Let's begin with the starting design, a 64-residue helical minibinder, and its target, a guanylate cyclase domain-containing protein from Betaproteobacteria. Every structure and binding effect described here came from computation, and none was measured.

Target sequence: MGIKEDLQSKVQDLVQTSWNGIPNATTIPDETTLTFGNSGSRLNVTVLYADLAGSTQMVDSISDILAAEYYKSFLHCASQLIRRHNGNIQAYDGDRVMGVYIGELQADDAVSTALELNYVVHEIINPTFLAQYGTTHRQMKHTVGIDSGPVLAVKVGVRSAGELTWVGPAANYAAKLNSFSGLDNDFSTRITENAFSLLKSNGSKLGSANEFMWEGPYNNTGRTHYRTRYSRQLPSEASTQSRIRLI

Starting binder: QEEAKQQFFRFFLKFQEAVRNGDKEAAERQLRNMVQILPKMSPEERKQQLILVIAYLKSALKRQ

A model of the two together, with the target as the first chain:
Amino acid sequence: MGIKEDLQSKVQDLVQTSWNGIPNATTIPDETTLTFGNSGSRLNVTVLYADLAGSTQMVDSISDILAAEYYKSFLHCASQLIRRHNGNIQAYDGDRVMGVYIGELQADDAVSTALELNYVVHEIINPTFLAQYGTTHRQMKHTVGIDSGPVLAVKVGVRSAGELTWVGPAANYAAKLNSFSGLDNDFSTRITENAFSLLKSNGSKLGSANEFMWEGPYNNTGRTHYRTRYSRQLPSEASTQSRIRLI
Amino acid sequence: QEEAKQQFFRFFLKFQEAVRNGDKEAAERQLRNMVQILPKMSPEERKQQLILVIAYLKSALKRQ
């Protein structure tokens, strides 16, 4: 009953066991309802990855306390915005968070998340750190990658540490879009043509003055994509209170 | 009607790619395909799609 034999048996079981059906789903499965066996759910989703740009260089150039404050601020804000727009947080990994969106407005919701996150980074996070620390370091930058497509949701890992993972090109390519951030410092958000084609609202395509917000198409890695530098302002309590009083 | 909007948008994406590639004949073909779909939409939907196309063209001209 050694580790070699246990692992060999597990791998043999995985490849030799038939899948017991893989339903098409319209909701994200609960990880407790999937098994570590050969089962899963097929979904059509939009995946958003939000990362700190240049996080390795930042850790090398600032104190670990300051880096931790940036990670905590960014991940908290990104996570709240994902949930605000009906996204499901699927993973944290160091300085990045993954959101999964499903439903009719899945791509529009991911875009709304990205545009609001750009506002939060530039108008909340960076000014707050500037006020506290001055110009002792470079301001943080972030990137967001968005792709859409079919995925297979499966449970992976071990009994007490199992989690959902997403198998399919959309999960991989949303993350890959974030590797382009060093080429255009002004553009924090990238979306594939697949996800762009799912946008239902002109509000996801045009700015407030009806200007086209996306640059592209580009095809430098075999998948066509667009980029934007646009932000979407968050509502404030003062603005909400004023509107209520007028009504 | 949602089918017409989606079909228009797919041709619009091909139009954008043709413009980027400098392929004038493909761009003209896609524009003609887009025009043929417009009557299948309501007047308000046609207006919204045309606003989108005009916004794109303004953006493309600025990048030159």

The binder rested on the target through its first and third helices. On helix 1, F9 and L13 lay against target F196 and S197, with F9 also reaching K205. Binder Q16 hydrogen-bonded to target Y226, R20 to the backbone of P217, and E17 sat near the like-charged E193. On helix 3, Q48 hydrogen-bonded to target N202, while L52, A55 and Y56 gathered around target F212.

Substitutions always refer to the binder, and each step was built on, and compared with, the best design up to that point, the current lead.

## Step 1: L13Q

The first step put glutamine in place of L13, the helix 1 leucine lying against target F196 and S197. Predicted binding was weaker. The variant could not be placed on the target with confidence, so there were no new contacts to read. A polar amide was plausibly a poor partner for the phenylalanine ring. The starting design remained the lead.

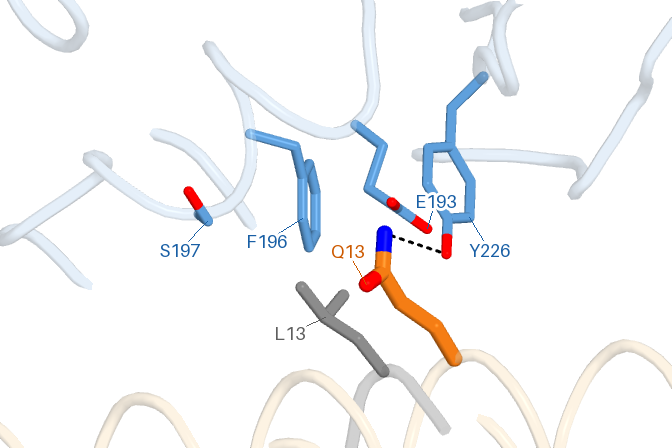
L13Q is shown with target E193, F196, S197 and Y226, the old side chain in gray, the new one in orange and the target's residues in blue. In every panel, a dashed line is a polar contact in that particular model; a bond that most other predictions lack is treated as absent in the text.

## Step 2: K5H and R20H

Next came two substitutions on helix 1. K5 had no consistent contact with the target, while R20 leaned on target P217 and hydrogen-bonded to its backbone.

The pair brought a predicted gain and became the current lead. H20 kept both interactions with P217, and H5 still had no regular partner. Elsewhere, binder Q6 gained a hydrogen bond to the backbone of target L199, and Q16 lost its bond to Y226. Neither histidine could be given the credit alone.

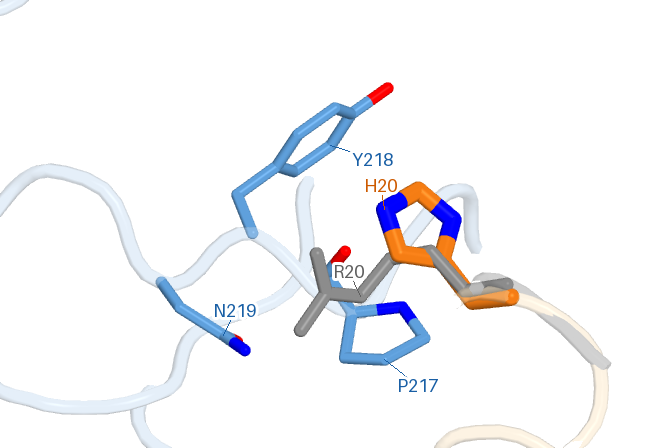
R20H is shown with target P217, Y218 and N219.

## Step 3: L13Q

L13Q was then tried in the new lead, where the leucine still covered target F196 and S197. The result was a predicted loss. This time the contacts could be read: Q13 stayed against both residues and added a hydrogen bond to the backbone of target E193. That bond apparently did not repay the cost of taking an amide out of water and setting it beside an aromatic ring.

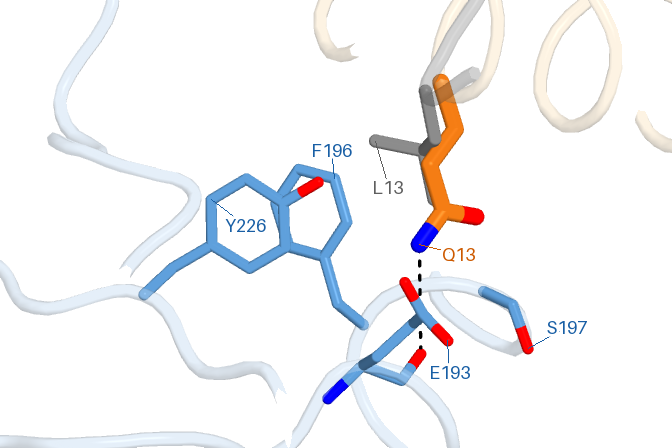
L13Q is shown with target E193, F196, S197 and Y226.

## Step 4: H20N

Here asparagine replaced H20, which touched target P217 and hydrogen-bonded to its backbone. Predicted binding was essentially unchanged, and the lead kept its histidine. N20 made the same interactions. Arginine, histidine and asparagine can all donate a hydrogen bond, which may explain why each could engage this loop.

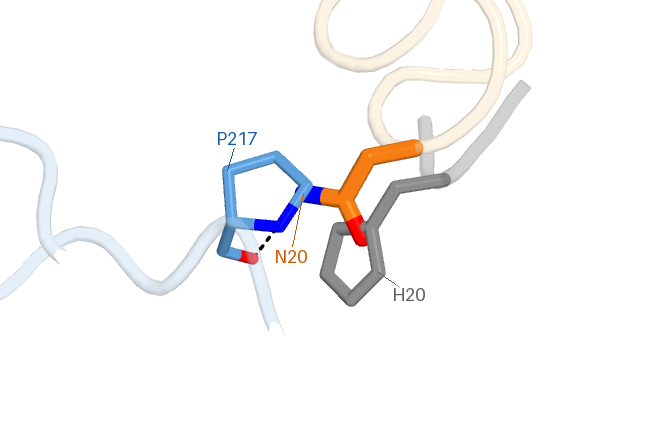
H20N is shown with target P217.

## Step 5: F9M

Now consider F9, whose ring on helix 1 lay against target F196, S197 and K205. It was changed to methionine.

Predicted binding became much stronger, and this variant took over as the lead. M9 touched the same residues, but its surroundings shifted. Binder H5 now met target K200 and hydrogen-bonded to the backbone of L199. Binder Q6 lost its bonds to the backbone of S197 and L199. E17 was no longer close to target E193, although E2 came near another like charge, target E104. A slimmer, flexible, still nonpolar side chain probably let the helix settle more comfortably.

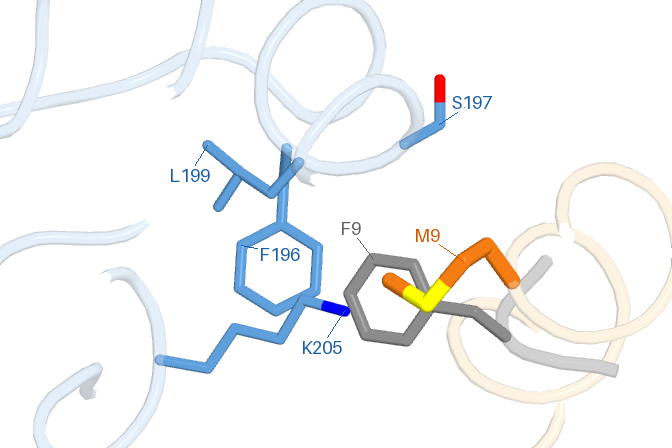
F9M is shown with target F196, S197, L199 and K205.

## Step 6: L13Q

With M9 in place, L13 reached target E193 and Y226 as well as F196 and S197, and it was again exchanged for glutamine. Predicted binding weakened. Q13 hydrogen-bonded to the E193 backbone and stayed on F196 and S197, but did not reach Y226, and binder F12 lost its contact with F196. Binder A55 gained contact with target F212, and R63 formed a salt bridge with target E215. Those additions evidently did not offset a thinner hydrophobic center.

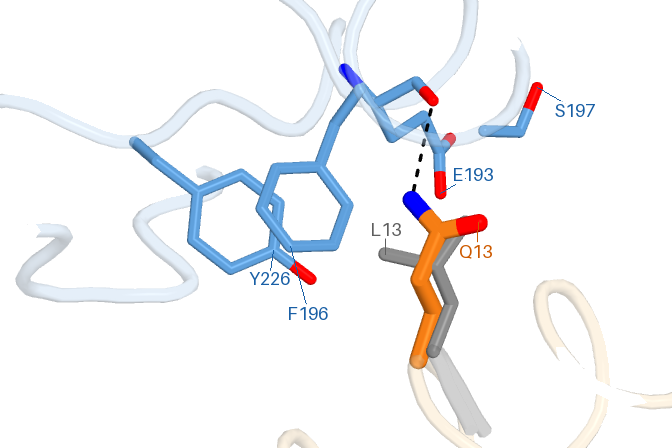
L13Q is shown with target E193, F196, S197 and Y226.

## Step 7: Y56H

Over on helix 3, Y56 rested against target F212 and was replaced with histidine. The predicted loss was large. H56 still touched F212, so the contacts alone did not explain the drop. One possibility was that the smaller, more polar ring covered the phenylalanine less well.

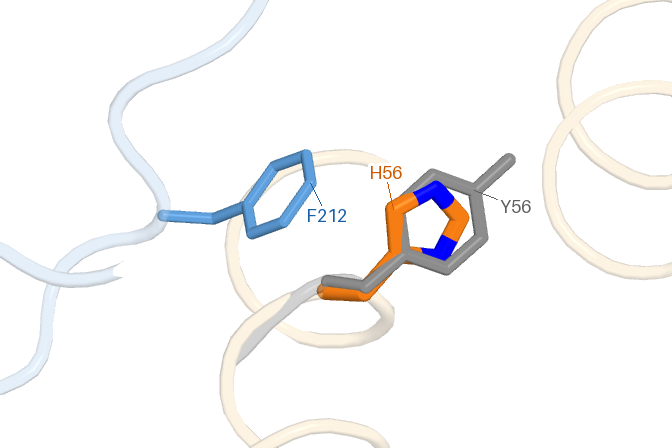
Y56H is shown with target F212.

## Step 8: E17D and L52H

This step changed both helices. E17, which only grazed target P217, became aspartate, and L52, nestled against target K205, L206 and F212, became histidine.

Together they made predicted binding much weaker. D17 still only brushed P217. H52 stayed beside K205 and L206 and hydrogen-bonded to N202 and K205, but it left F212, which binder A55 now touched. Binder L13 also lost target S197, and the Q48 backbone lost its bond to N202. Trading a nonpolar contact for polar ones at position 52 was the likelier cause, though the two substitutions were not separated.

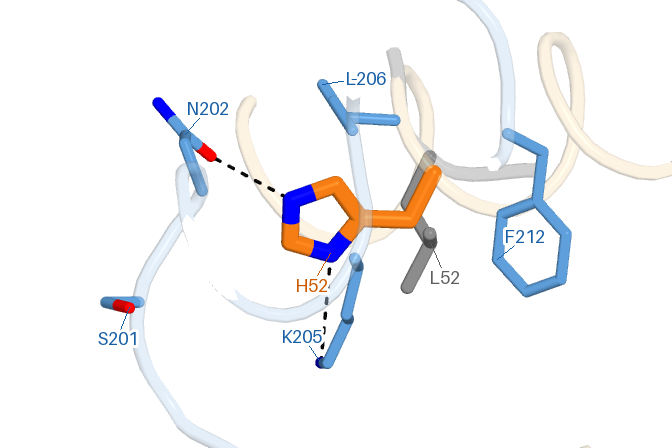
L52H is shown with target S201, N202, K205, L206 and F212.

## Step 9: E2D

Near the start of helix 1, E2 formed a salt bridge with target K200 while sitting close to the like-charged E104. Shortening it to aspartate left predicted binding about level, and the lead stood. D2 lost the bridge and remained near E104, while binder E17 gained contact with target P217. A salt bridge at the edge of an interface competes with water, and this one seemed to contribute little.

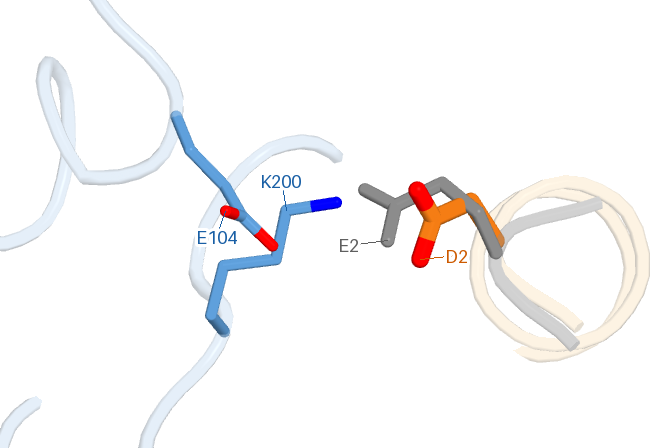
E2D is shown with target E104 and K200.

## Step 10: L52I

Next, L52 was swapped for its isomer, isoleucine, at its place against target K205, L206 and F212. This gave a predicted loss. I52 kept those contacts and added N202, while binder A55 met F212 and E17 met P217. Binder Q48 now leaned on N202 but lost its backbone hydrogen bond to it. Isoleucine branches closer to the backbone and suits a helix less well, so shape probably mattered here along with hydrophobicity.

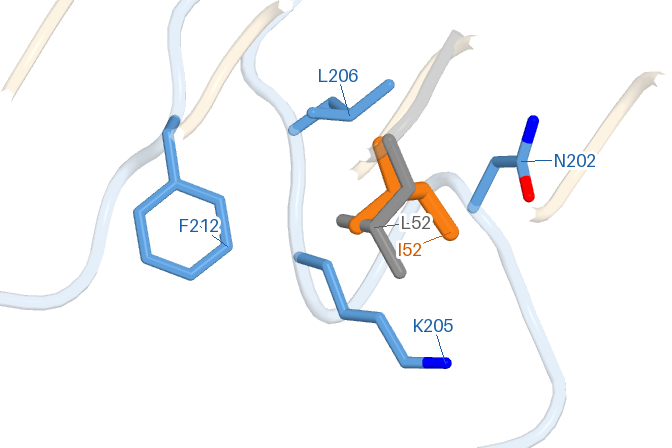
L52I is shown with target N202, K205, L206 and F212.

## Step 11: Q6Y and I51P

Two residues at the margins changed together. Q6 on helix 1, in slight contact with target K200, became tyrosine. I51 on helix 3, which skimmed target N202, L206 and N210, became proline.

Predicted binding fell sharply, and no reliable placement emerged. Proline lacks the backbone hydrogen that a helix needs, so it may have distorted helix 3 right beside L52. The bulky tyrosine could also have contributed.

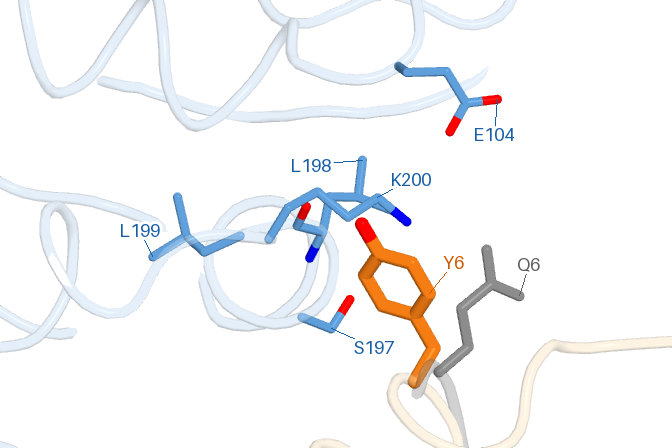
Q6Y is shown with target E104, S197, L198, L199 and K200, with the variant laid onto the earlier design's pose.

## Step 12: L52Q

Glutamine then took the place of L52, the leucine against target K205, L206 and F212. A large predicted loss followed, and the model left the binder's position uncertain. With no companion substitution, the effect belonged to position 52. Taken with the histidine and isoleucine variants, it suggested that this patch favored both the nonpolar surface and the shape of leucine.

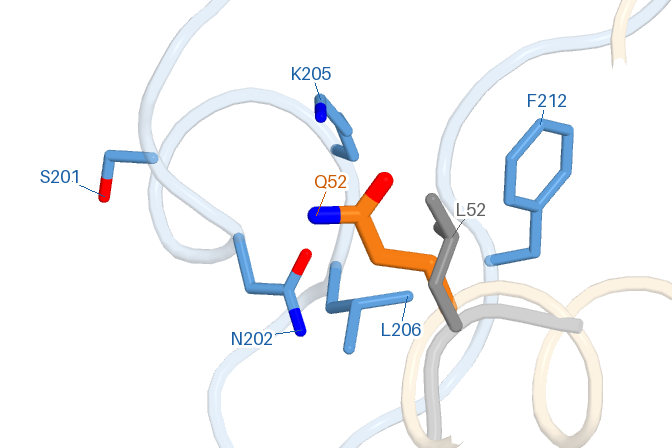
L52Q is shown with target S201, N202, K205, L206 and F212, with the variant laid onto the earlier design's pose.

## Step 13: Q16M

Back on helix 1, Q16 lay against target Y226, no longer hydrogen-bonding to it, and was replaced with methionine. Predicted binding was stronger, making this the current lead. M16 kept Y226 and also reached target F196 and F212, while binder E17 came against P217. A flexible nonpolar chain probably suited this aromatic cluster better than an amide did, linking the patches covered by the two helices.

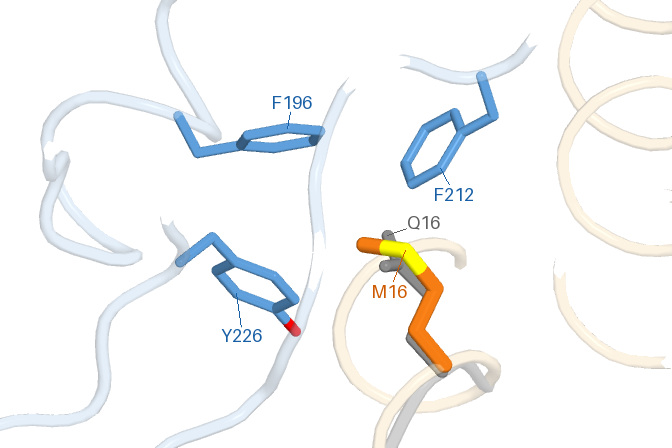
Q16M is shown with target F196, F212 and Y226.

## Step 14: Q48D

On helix 3, Q48 hydrogen-bonded to target N202 through both its side chain and its backbone. With aspartate there, predicted binding hardly moved, and Q48 stayed in the lead. D48 retained only the backbone bond, and binder A55 gained contact with target F212. The side-chain bond appeared to be dispensable.

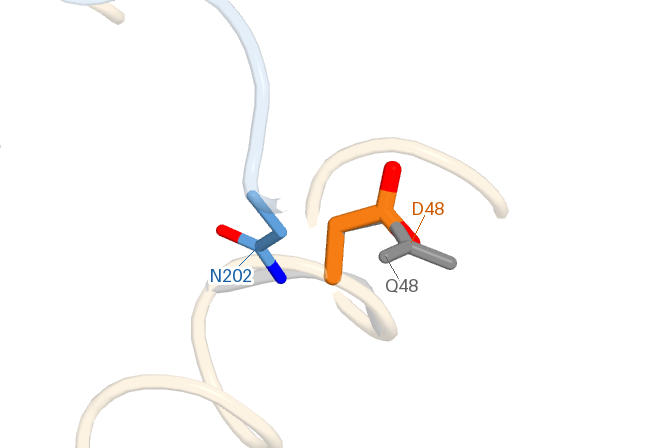
Q48D is shown with target N202.

## Step 15: I54T

I54, also on helix 3, had no lasting contact with the target and was changed to threonine. There was no clear predicted gain or loss, so the lead was kept. T54 made no regular contact either, consistent with a position outside the interface.

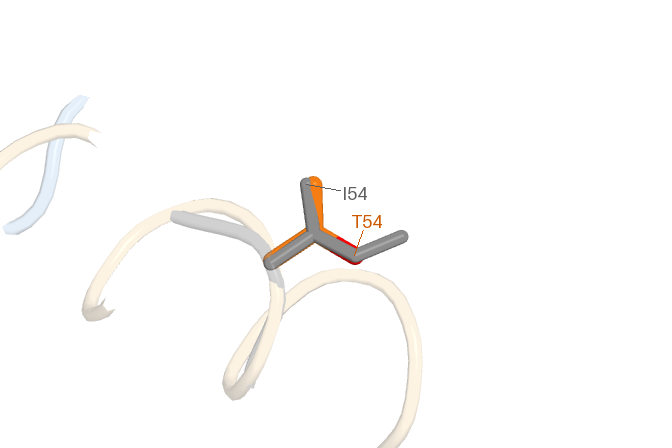
I54T is shown, with no target residue near enough to be drawn.

## Step 16: I51Q

I51, with its light touch on target N202, L206 and N210, now became glutamine. Predicted binding stayed about the same, as did the lead. Q51 hydrogen-bonded to N202 and N210 and lay against L206, while binder Q48 lost its side-chain bond to N202. The new bonds may simply have replaced others, including bonds to water. Position 51 thus tolerated a polar residue compatible with a helix.

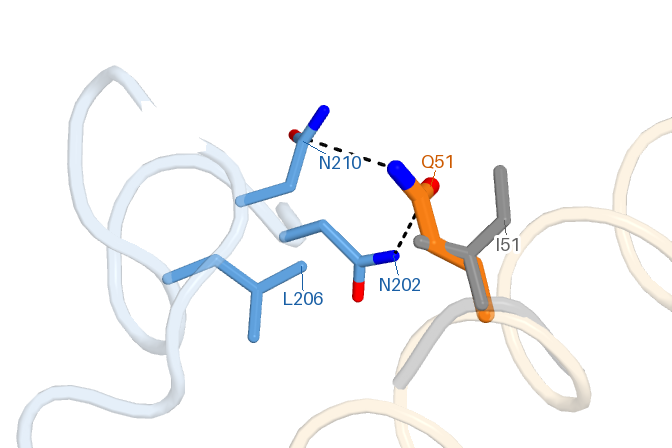
I51Q is shown with target N202, L206 and N210.

## Step 17: E28A and Q48D

E28 on helix 2, which had no regular target partner, became alanine, and Q48, hydrogen-bonded to target N202, again became aspartate. The pair was neutral for predicted binding and was not carried forward. A28 stayed clear of the target, and D48 kept just its backbone bond, reinforcing the impression that the glutamine side chain added little.

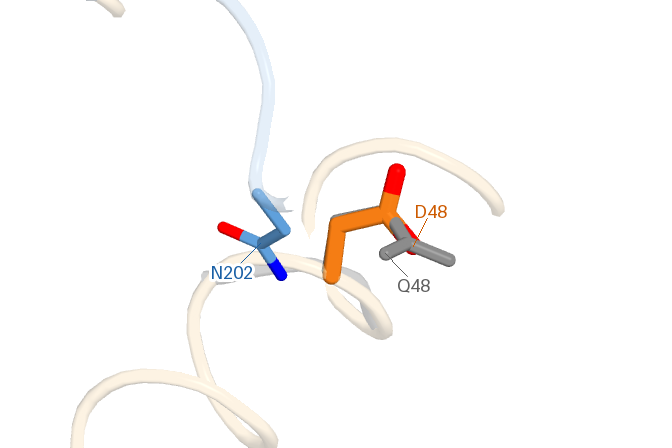
Q48D is shown with target N202.

## Step 18: L13N

Asparagine was tried in place of L13, which touched target E193, F196, S197 and Y226. The lead had the stronger predicted binding and was retained. N13 stayed against E193 and hydrogen-bonded to S197, but lost both aromatic partners, and binder E17 again came near the like-charged E193. As with glutamine, an amide seemed unable to stand in for leucine's nonpolar surface.

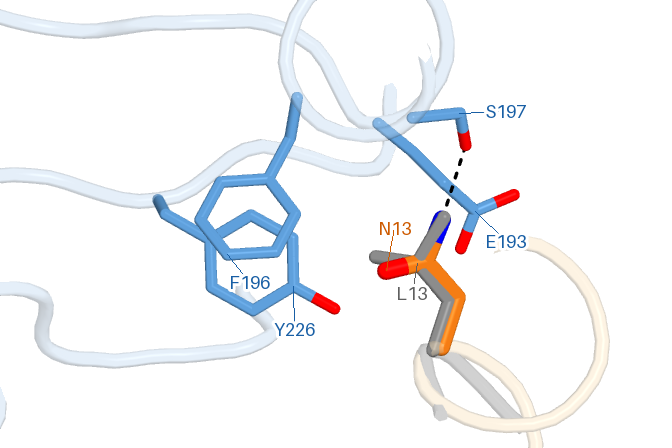
L13N is shown with target E193, F196, S197 and Y226.

## The final design and what the target favored

The best design overall came from step 13 and carried K5H, F9M, Q16M and R20H. Its predicted binding was much stronger than that of the starting design, and its interface was modelled with confidence.

Final binder: QEEAHQQFMRFFLKFMEAVHNGDKEAAERQLRNMVQILPKMSPEERKQQLILVIAYLKSALKRQ

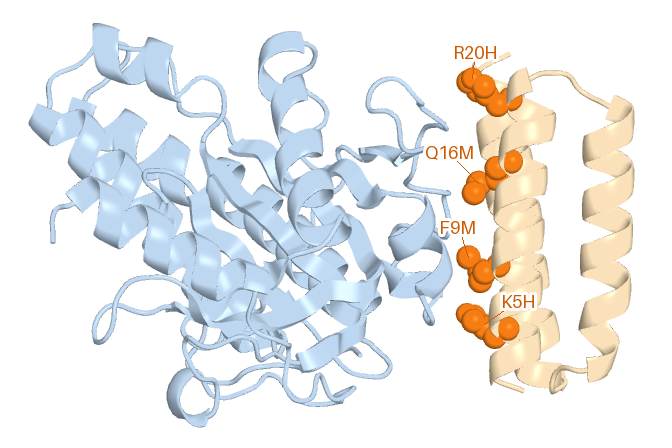
The whole final complex is shown with the target in pale blue, the binder in pale orange and the side chains that differ from the start as orange spheres.

So what did this target want? Above all, the predictions favored nonpolar cover for its aromatic residues F196, F212 and Y226. Binder M9, F12, L13 and M16 supplied it from helix 1, and L52 and Y56 from helix 3. Flexible methionine was preferred to phenylalanine at position 9 and to glutamine at 16. Leucine did best at 13 and 52, and tyrosine outdid histidine at 56.

The rim was more forgiving. In the final model, binder H5 met target L199 and K200, and H20 rested on P217, although those histidines were only introduced together. Position 20 also accepted asparagine and position 51 glutamine, while the E2 salt bridge and the Q48 side-chain bond could each be lost with little predicted effect.

The predictions argued against polar side chains at 13 and 52, even ones that formed new hydrogen bonds, against isoleucine at 52 and histidine at 56, and, less certainly, against proline within helix 3. They favored keeping the center of the interface nonpolar and closely fitted, with the polar groups at its edge.